The surface this nanobody covered was a patch of strands and loops on a DUF306 domain-containing protein from Paracoccus, partly oily and partly charged. Every structure and binding outcome here was computed, not measured, and may be mistaken.

The target was: MRLPVPLGLILPLLAACAPTGPAVPGGPEAWRVLSVGEARPPQGTSPVIRFEPGGRVSGTGACNGFFGPGQITPPVRIGPLGATLMACAPAAMEFDALLHAALGRVDGAAPQPGGQLDLTAAGRPVVRLGSAPAP

The starting nanobody was: QVQLVESGGGLVQPGGSLRLSCAASGFTLSDHSNSWVRQAPGEGFEWVSSISKDGTIKDGDSAKGRFTTSRDDAKNTLYLQMSNLQPEDTGVYYCATDLLDEDGLPRMSWGQGTQVTVSS

Predicted starting complex, target first:
Amino acid sequence: MRLPVPLGLILPLLAACAPTGPAVPGGPEAWRVLSVGEARPPQGTSPVIRFEPGGRVSGTGACNGFFGPGQITPPVRIGPLGATLMACAPAAMEFDALLHAALGRVDGAAPQPGGQLDLTAAGRPVVRLGSAPAP
Amino acid sequence: QVQLVESGGGLVQPGGSLRLSCAASGFTLSDHSNSWVRQAPGEGFEWVSSISKDGTIKDGDSAKGRFTTSRDDAKNTLYLQMSNLQPEDTGVYYCATDLLDEDGLPRMSWGQGTQVTVSS
């Protein structure tokens, strides 16, 4: 007689289980900028955005650092942002202009598989962010 | 921990002077480029000046002839001496430094700012 032993599985009633995603060690969560629309960061640049306590955003574009008000919890808003004005290669400065314009349109944030985060405008992704792995 | 604290703002009449300070802790200012940036009410941000690691100063148009940027390495403090202030100089002044975090990721650090108000 080959009847399996009954598995006494207790079905847990999970009231709330919302583990936070992995935090970047040593600081506020850093997000790498993967793209602005279809534009990718120029080679040799590593643009980063951080969402800091107190509704502040900071980061570094392809060329210049930036900061200002913003949050990705509702109501989702970013900017207006201040930036340094160092001169860089034209492609890096052009990417920063695209990034700031897109961030100014953001009204939503949508987590994605693989630890990615889309910043959205009217439901459309305008800036795509990836988690910041250890270098 | 990394911190930048601006101070020395206040209310001043046109033609007056102020000295702003930015005290840094948790890192050495002279290992990095440091900048002053301001925001006028209802306006965007304006770069005022920068000082490089080697002490080279670059001024924006608003600072030329009126503002002097310096850094005291012993006190780990950045200064902005402002003279002949005008109502158009009213705003919040921030210091900012391009850093790397412990994981080697870029991090722009800046403080909460100090208010400068120029009015008669």
């Amino acid at each position: 007689m080959r009847l399996p032993v009954p598995l006494g599985l207790i079905l847990p009633l999970l009231a709330a289980c919302a583990p936070t995603g992995p935090a970047v060690p040593g600081g506020p969560e850093a997000w790498r900028v993967l793209s602005v629309g279809e534009a990718r960061p120029p080679q040799g640049t590593s643009p980063v955005i951080r969402f800091e306590p107190g509704g502040r955003v900071s980061g570094t574009g392809a060329c210049n650092g930036f900061f200002g008000p913003g949050q990705i919890t509702p109501p989702v808003r970013i900017g207006p942002l201040g930036a340094t004005l160092m001169a860089c290669a034209p492609a890096a400065m052009e990417f920063d202009a695209l990034l700031h314009a897109a961030l100014g349109r953001v009204d939503g944030a949508a987590p994605q598989p693989g630890g990615q985060l889309d910043l959205t405008a009217a439901g459309r992704p305008v800036v795509r962010l990836g988690s910041a792995p250890a270098p | 921990q990394v911190q930048l604290v601006e101070s020395g703002g206040g209310l001043v009449q046109p033609g007056g002077s102020l000295r702003l300070s930015c005290a840094a802790s948790g890192f050495t200012l002279s290992d990095h480029s440091n900048s002053w940036v301001r925001q006028a009410p209802g306006e965007g941000f304006e770069w005022v000046s920068s000082i490089s690691k080697d002490g080279t100063i670059k001024d924006g148009d608003s600072a030329k002839g009126r503002f002097t940027t310096s850094r005291d390495d012993a006190k780990n403090t950045l200064y902005l001496q402002m003279s002949n202030l005008q109502p158009e100089d009213t705003g919040v002044y921030y210091c900012a430094t391009d850093l790397l975090d412990e994981d080697g990721l870029p991090r722009m650090s800046w403080g909460q700012g100090t208010q400068v108000t120029v009015s008669s």

Numbering runs sequentially along each chain, not by an antibody scheme. At the start, the binder's framework residues Val37, Phe45, Tyr94 and Trp110 gathered around the target's Phe67, while CDR3 met the target's Arg50 and Glu52. Each candidate was built on the best design so far, the baseline.

Following D101E + R107K, both in CDR3, the target was predicted to be bound about as well as by the baseline. Both substitutions kept their charge, yet the salt bridges from binder position 101 to the target's Arg50 and from 107 to its Glu52 disappeared. The binder's Asp103 and Leu105 backbone engaged Arg50 instead, perhaps compensating. The baseline stayed.

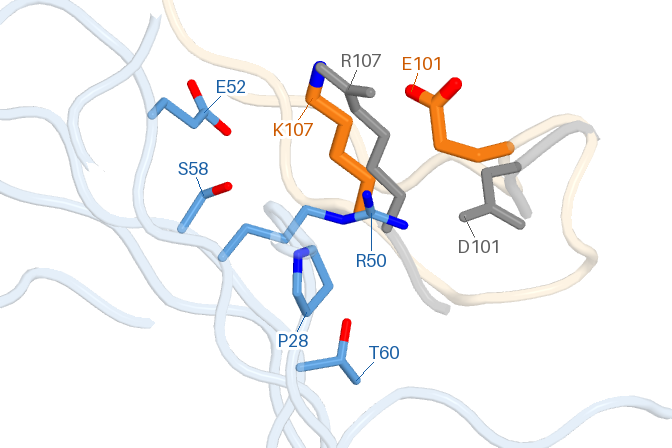
D101E + R107K near the target's Arg50 and Glu52, with old side chains gray, new ones orange and target residues blue. These views use one predicted model apiece and draw its polar contacts as dashes; the description keeps to bonds found in a majority of the models.

For D98P + D101L in CDR3, the computed call was that binding went up. Asp98 had only grazed the target, and proline made no lasting contact. Leu101 traded a salt bridge for packing against the target's Arg50, whose long side chain offers a hydrocarbon surface. The pose shifted, and Arg50 gained a salt bridge from the binder's Asp103 and a hydrogen bond from its Leu105 backbone, while escaping the like charge of its Arg107. The pair became the baseline.

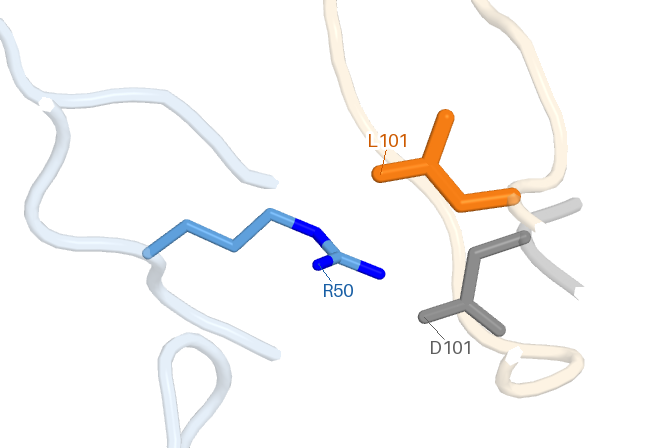
D101L beside the target's Arg50.

Carrying S35E in CDR1 + L105F in CDR3, the binder was predicted to bind far worse. Ser35 had brushed the target's Thr84, and Leu105 had lain against its Ala132. The larger side chains may not have fitted, but no reliable pose emerged to show it, and both were dropped.

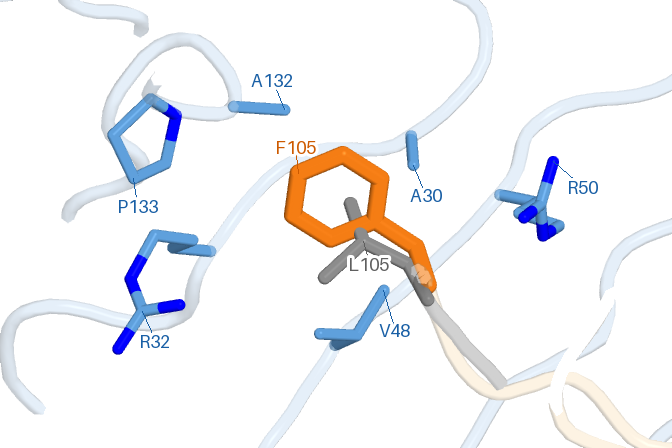
L105F among the target's Val48, Arg50 and Ala132.

Basically, L99I + R107F in CDR3 pushed predicted binding sharply upward. Ile99 reached the target's Val24, where leucine had made no steady contact. Phe107 gave up arginine's salt bridge but lay against the target's Pro28, Arg50 and Glu52; an uncharged ring plausibly suited a spot between proline and arginine. In the shifted pose, the binder's Val2 also met Val24, and its Asp31 backbone and Lys53 hydrogen-bonded to the target's Thr20. Both substitutions went forward, their individual shares unknown.

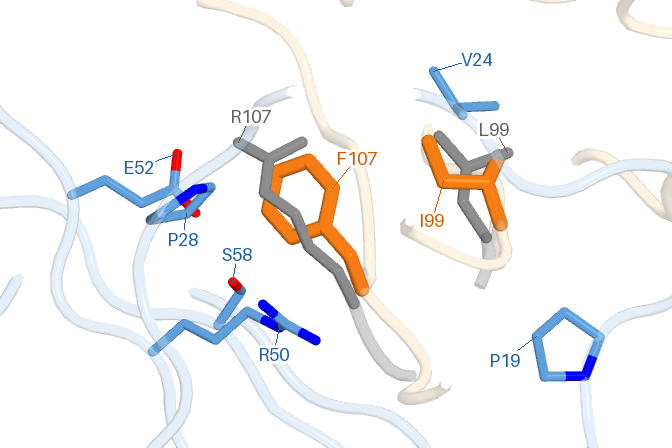
L99I + R107F near the target's Val24, Pro28, Arg50 and Glu52, with the old binder laid onto the new pose.

Following E102M + P106R in CDR3, the target was expected to be bound far less well. Glu102 had run along the target's Ala23, Val24 and Pro25, pairing backbones with Val24; methionine held none of this. Arg106 kept only a backbone hydrogen bond to the target's Thr60, losing proline's contacts with Pro19 and Arg50. The pose moved and the Thr20 bonds vanished, suggesting that CDR3's shape had been disturbed. The baseline stood.

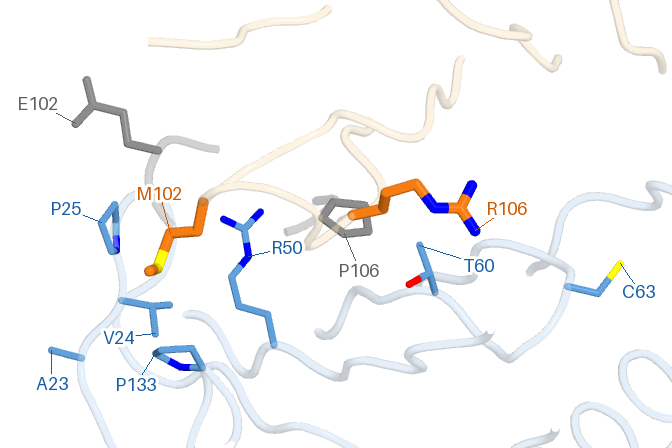
E102M + P106R near the target's Val24, Pro25, Arg50 and Thr60.

The call for I99L + L101D, two CDR3 reversions, was that modelled binding went down. Leu99 lost the target's Val24. Asp101 regained its salt bridge to Arg50 but gave up packing on the target's Val24 and Gly27, and the Thr20 bonds went too. The restored charge pair apparently could not make up for these losses, and neither reversion was kept.

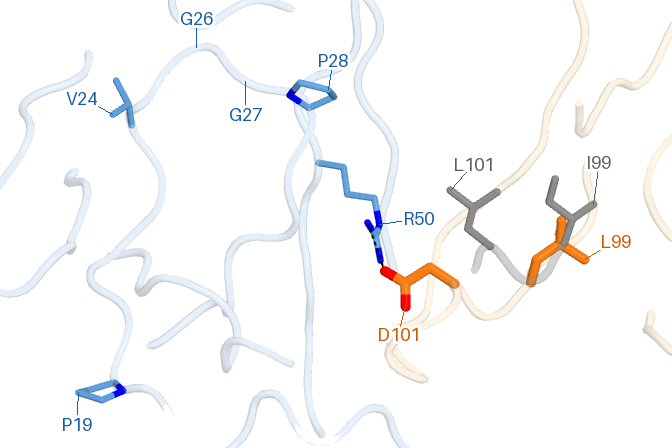
I99L + L101D near the target's Val24, Gly27 and Arg50.

Carrying I99K + F107Y in CDR3, the binder bound far worse in the prediction and was set aside. Lys99 lost the target's Val24, and Tyr107 retained Arg50 but not Pro28 or Glu52. The pose shifted away from Thr20 as well. Added polarity may have suited these packing sites poorly, though either substitution could have been responsible.

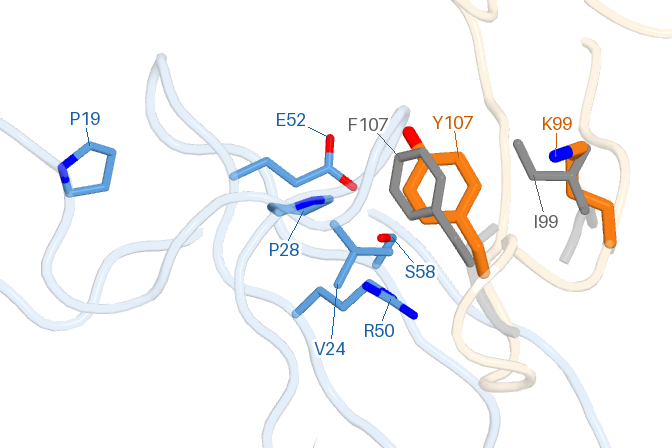
I99K + F107Y near the target's Val24, Pro28 and Arg50.

I99W + L105D in CDR3 pushed computed binding steeply downward and was discarded. Ile99 and Leu105 had rested on the target's Val24 and Val48, respectively. A bulky ring and a charge seemed poor replacements beside valines, but the pose was too uncertain to tell.

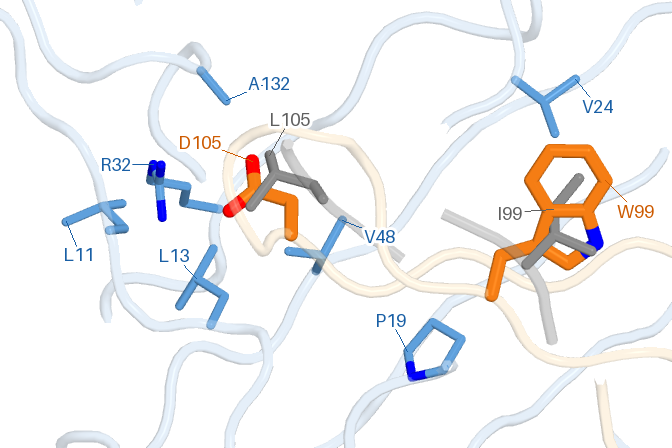
I99W + L105D near the target's Val24 and Val48, with the variant laid onto the earlier design's pose.

Following D31G in CDR1 + L105A in CDR3, the target was predicted to be held much more weakly. Gly31 lost the target's Thr20 and Pro22, Ala105 lost its Val48 and Arg50, and the binder shifted. Even the backbone hydrogen bonds went, perhaps because side chains had helped position those backbones. The baseline remained.

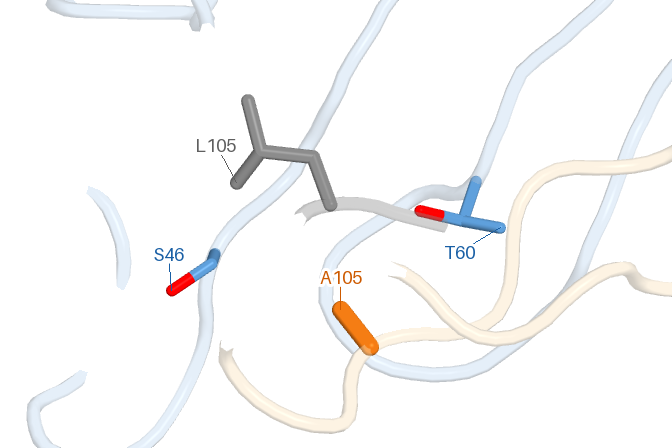
L105A with the target's Ser46 and Thr60, with the old binder laid onto the new pose.

For D103Q + L105E in CDR3, the call was a large predicted fall, and neither was retained. Glu105 took over the salt bridge to the target's Arg50 and left Val48 for Ala30, while Gln103 touched the target's Pro135. The pose shifted and the Thr20 bonds broke. Where the acid sat apparently mattered, not just its presence.

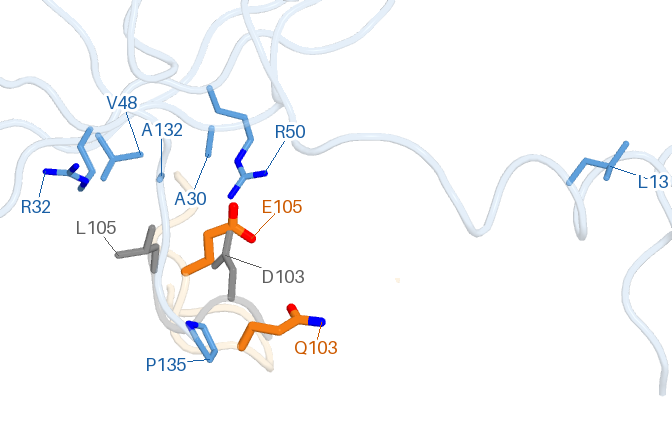
D103Q + L105E near the target's Ala30, Arg50 and Pro135.

Carrying H32N in CDR1 + L101W in CDR3, the binder was expected to bind worse than the baseline. Asn32 kept histidine's hydrogen bond to the target's Thr20 backbone and added packing on Pro19. Trp101 spread onto the target's Gly26 and Pro28, but the binder's Glu102 lost its packing on Val24, its Pro106 the bond to Arg50, and its Phe107 the contact with Pro28. The large ring may have crowded its neighbours. The pair was dropped.

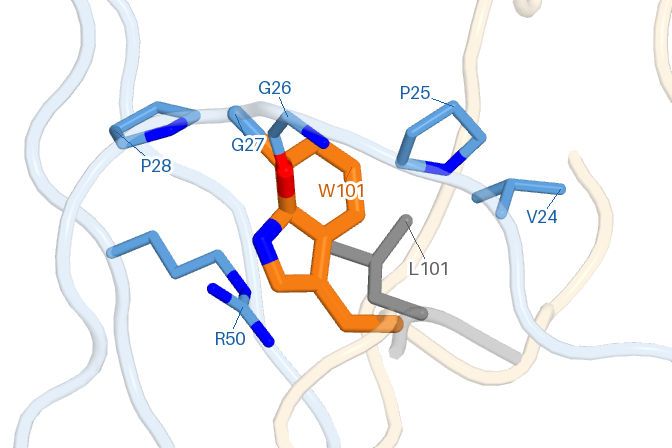
L101W beside the target's Val24, Gly26, Pro28 and Arg50.

Basically, D103W + L105N in CDR3 sent predicted binding far downward. It removed the acid paired with the target's Arg50 and the leucine resting on its Val48. With no trustworthy pose, the new contacts could not be read, and the baseline stayed.

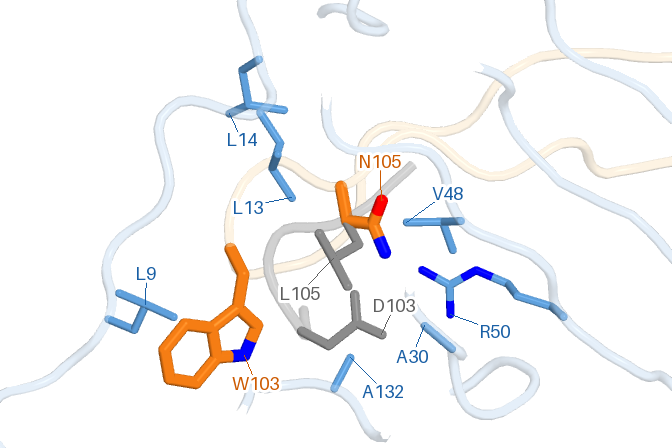
D103W + L105N near the target's Val48 and Arg50, with the variant laid onto the earlier design's pose.

Following D103Y alone, the target was again predicted to be bound far worse. No dependable pose formed, but this candidate isolated one CDR3 position. Tyrosine could not replace aspartate's salt bridge to the target's Arg50, a likely explanation, although its bulk may also have hurt. Asp103 was kept.

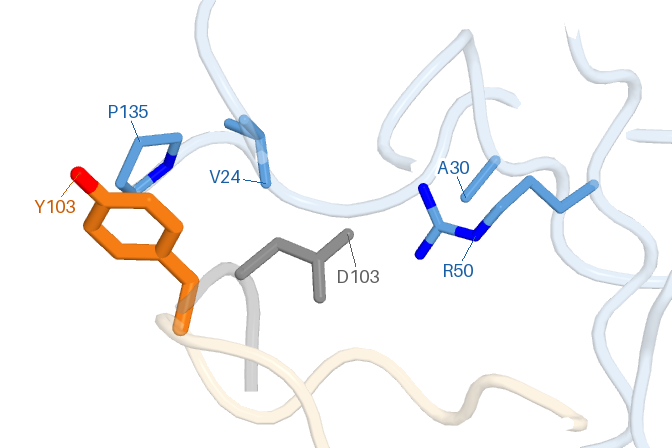
D103Y near the target's Arg50 and Pro135.

The call for H32N alone, in CDR1, was that computed binding rose greatly. Asparagine again preserved the hydrogen bond to the target's Thr20 backbone and added Pro19, while the binder's Met108 lost contact with the target's Phe67. The smaller amide may have fitted the loop better, though these modest changes hardly explained so large a gain. This became the baseline, and it implicated Trp101 in the earlier pair's decline.

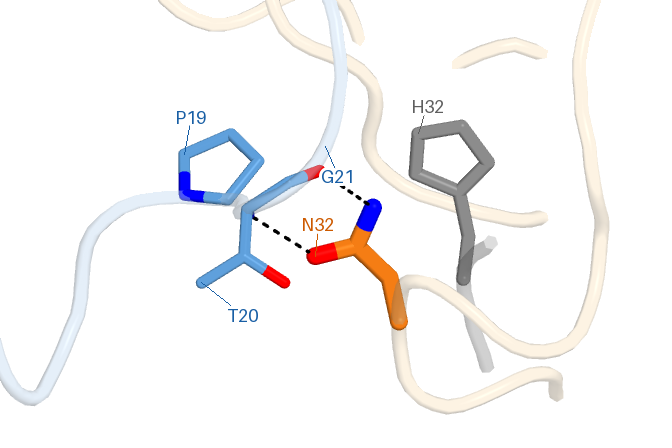
H32N beside the target's Pro19 and Thr20.

Carrying D31V in CDR1, the binder was predicted to bind much like the baseline. Valine kept the backbone hydrogen bond to the target's Thr20 and the packing on Gly21, although the binder's Lys53 let go of Thr20. The charge at position 31 therefore seemed dispensable, but the baseline did not change.

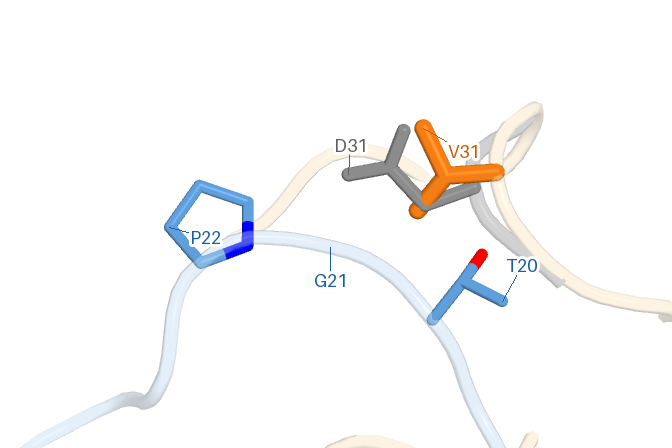
D31V beside the target's Thr20 and Gly21.

K53Y in CDR2 + L101G in CDR3 drove modelled binding far downward. Tyr53 lost the hydrogen bond to the target's Thr20, and Gly101, with no side chain to pack, only skimmed its Ala23 and Val24. The binder's Phe107 and Trp110 also lost the target's Glu52. Since the Lys53 bond had gone at little cost with D31V, glycine was the likelier cause, though this was not isolated. Neither was kept.

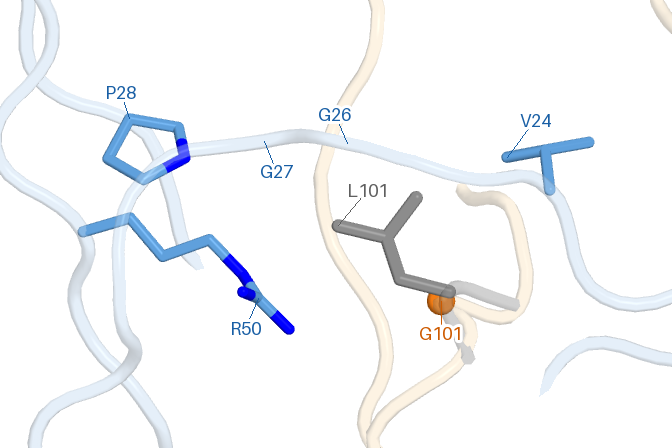
L101G near the target's Val24, Gly27 and Arg50.

The best design overall thus carried H32N + D98P + L99I + D101L + R107F. It had a confidently modelled interface and was predicted to bind far better than the start.

Its sequence was: QVQLVESGGGLVQPGGSLRLSCAASGFTLSDNSNSWVRQAPGEGFEWVSSISKDGTIKDGDSAKGRFTTSRDDAKNTLYLQMSNLQPEDTGVYYCATPILLEDGLPFMSWGQGTQVTVSS

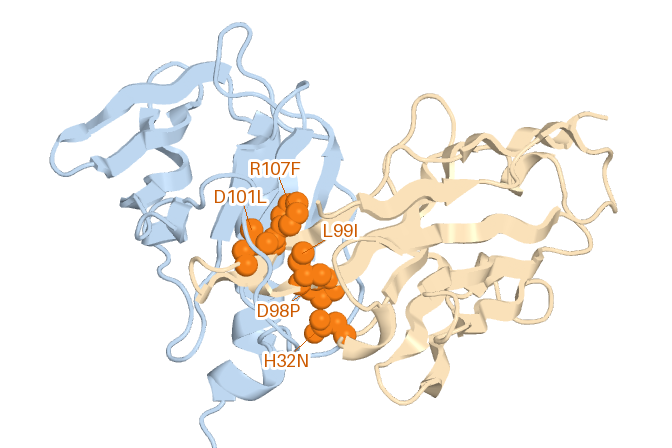
The final complex, with the target pale blue, the binder pale orange and side chains that differ from the start as orange spheres.

So what did this target want? The predictions favored a binder that held its loop from Pro19 to Pro28 together with the strand bearing Arg50. On the binder, that meant a small amide at 32 against the target's Pro19 and Thr20, medium-sized hydrophobic side chains at 99 and 101 against Val24, and the backbones of Leu100 and Glu102 paired with that same valine. Around the target's Arg50, they favored aspartate at 103, flanked by Leu105, Pro106 and Phe107. The framework's hydrophobic cluster around the target's Phe67 persisted, though it was never substituted.

The predictions disfavored removing the acid at 103 or putting tryptophan at 101. They also went against glycine or a restored aspartate at 101, lysine or tryptophan at 99, and every replacement tried for Leu105, although that evidence came only from paired substitutions. Overall, they favored one well-placed salt bridge to Arg50, surrounded by snug, uncharged packing.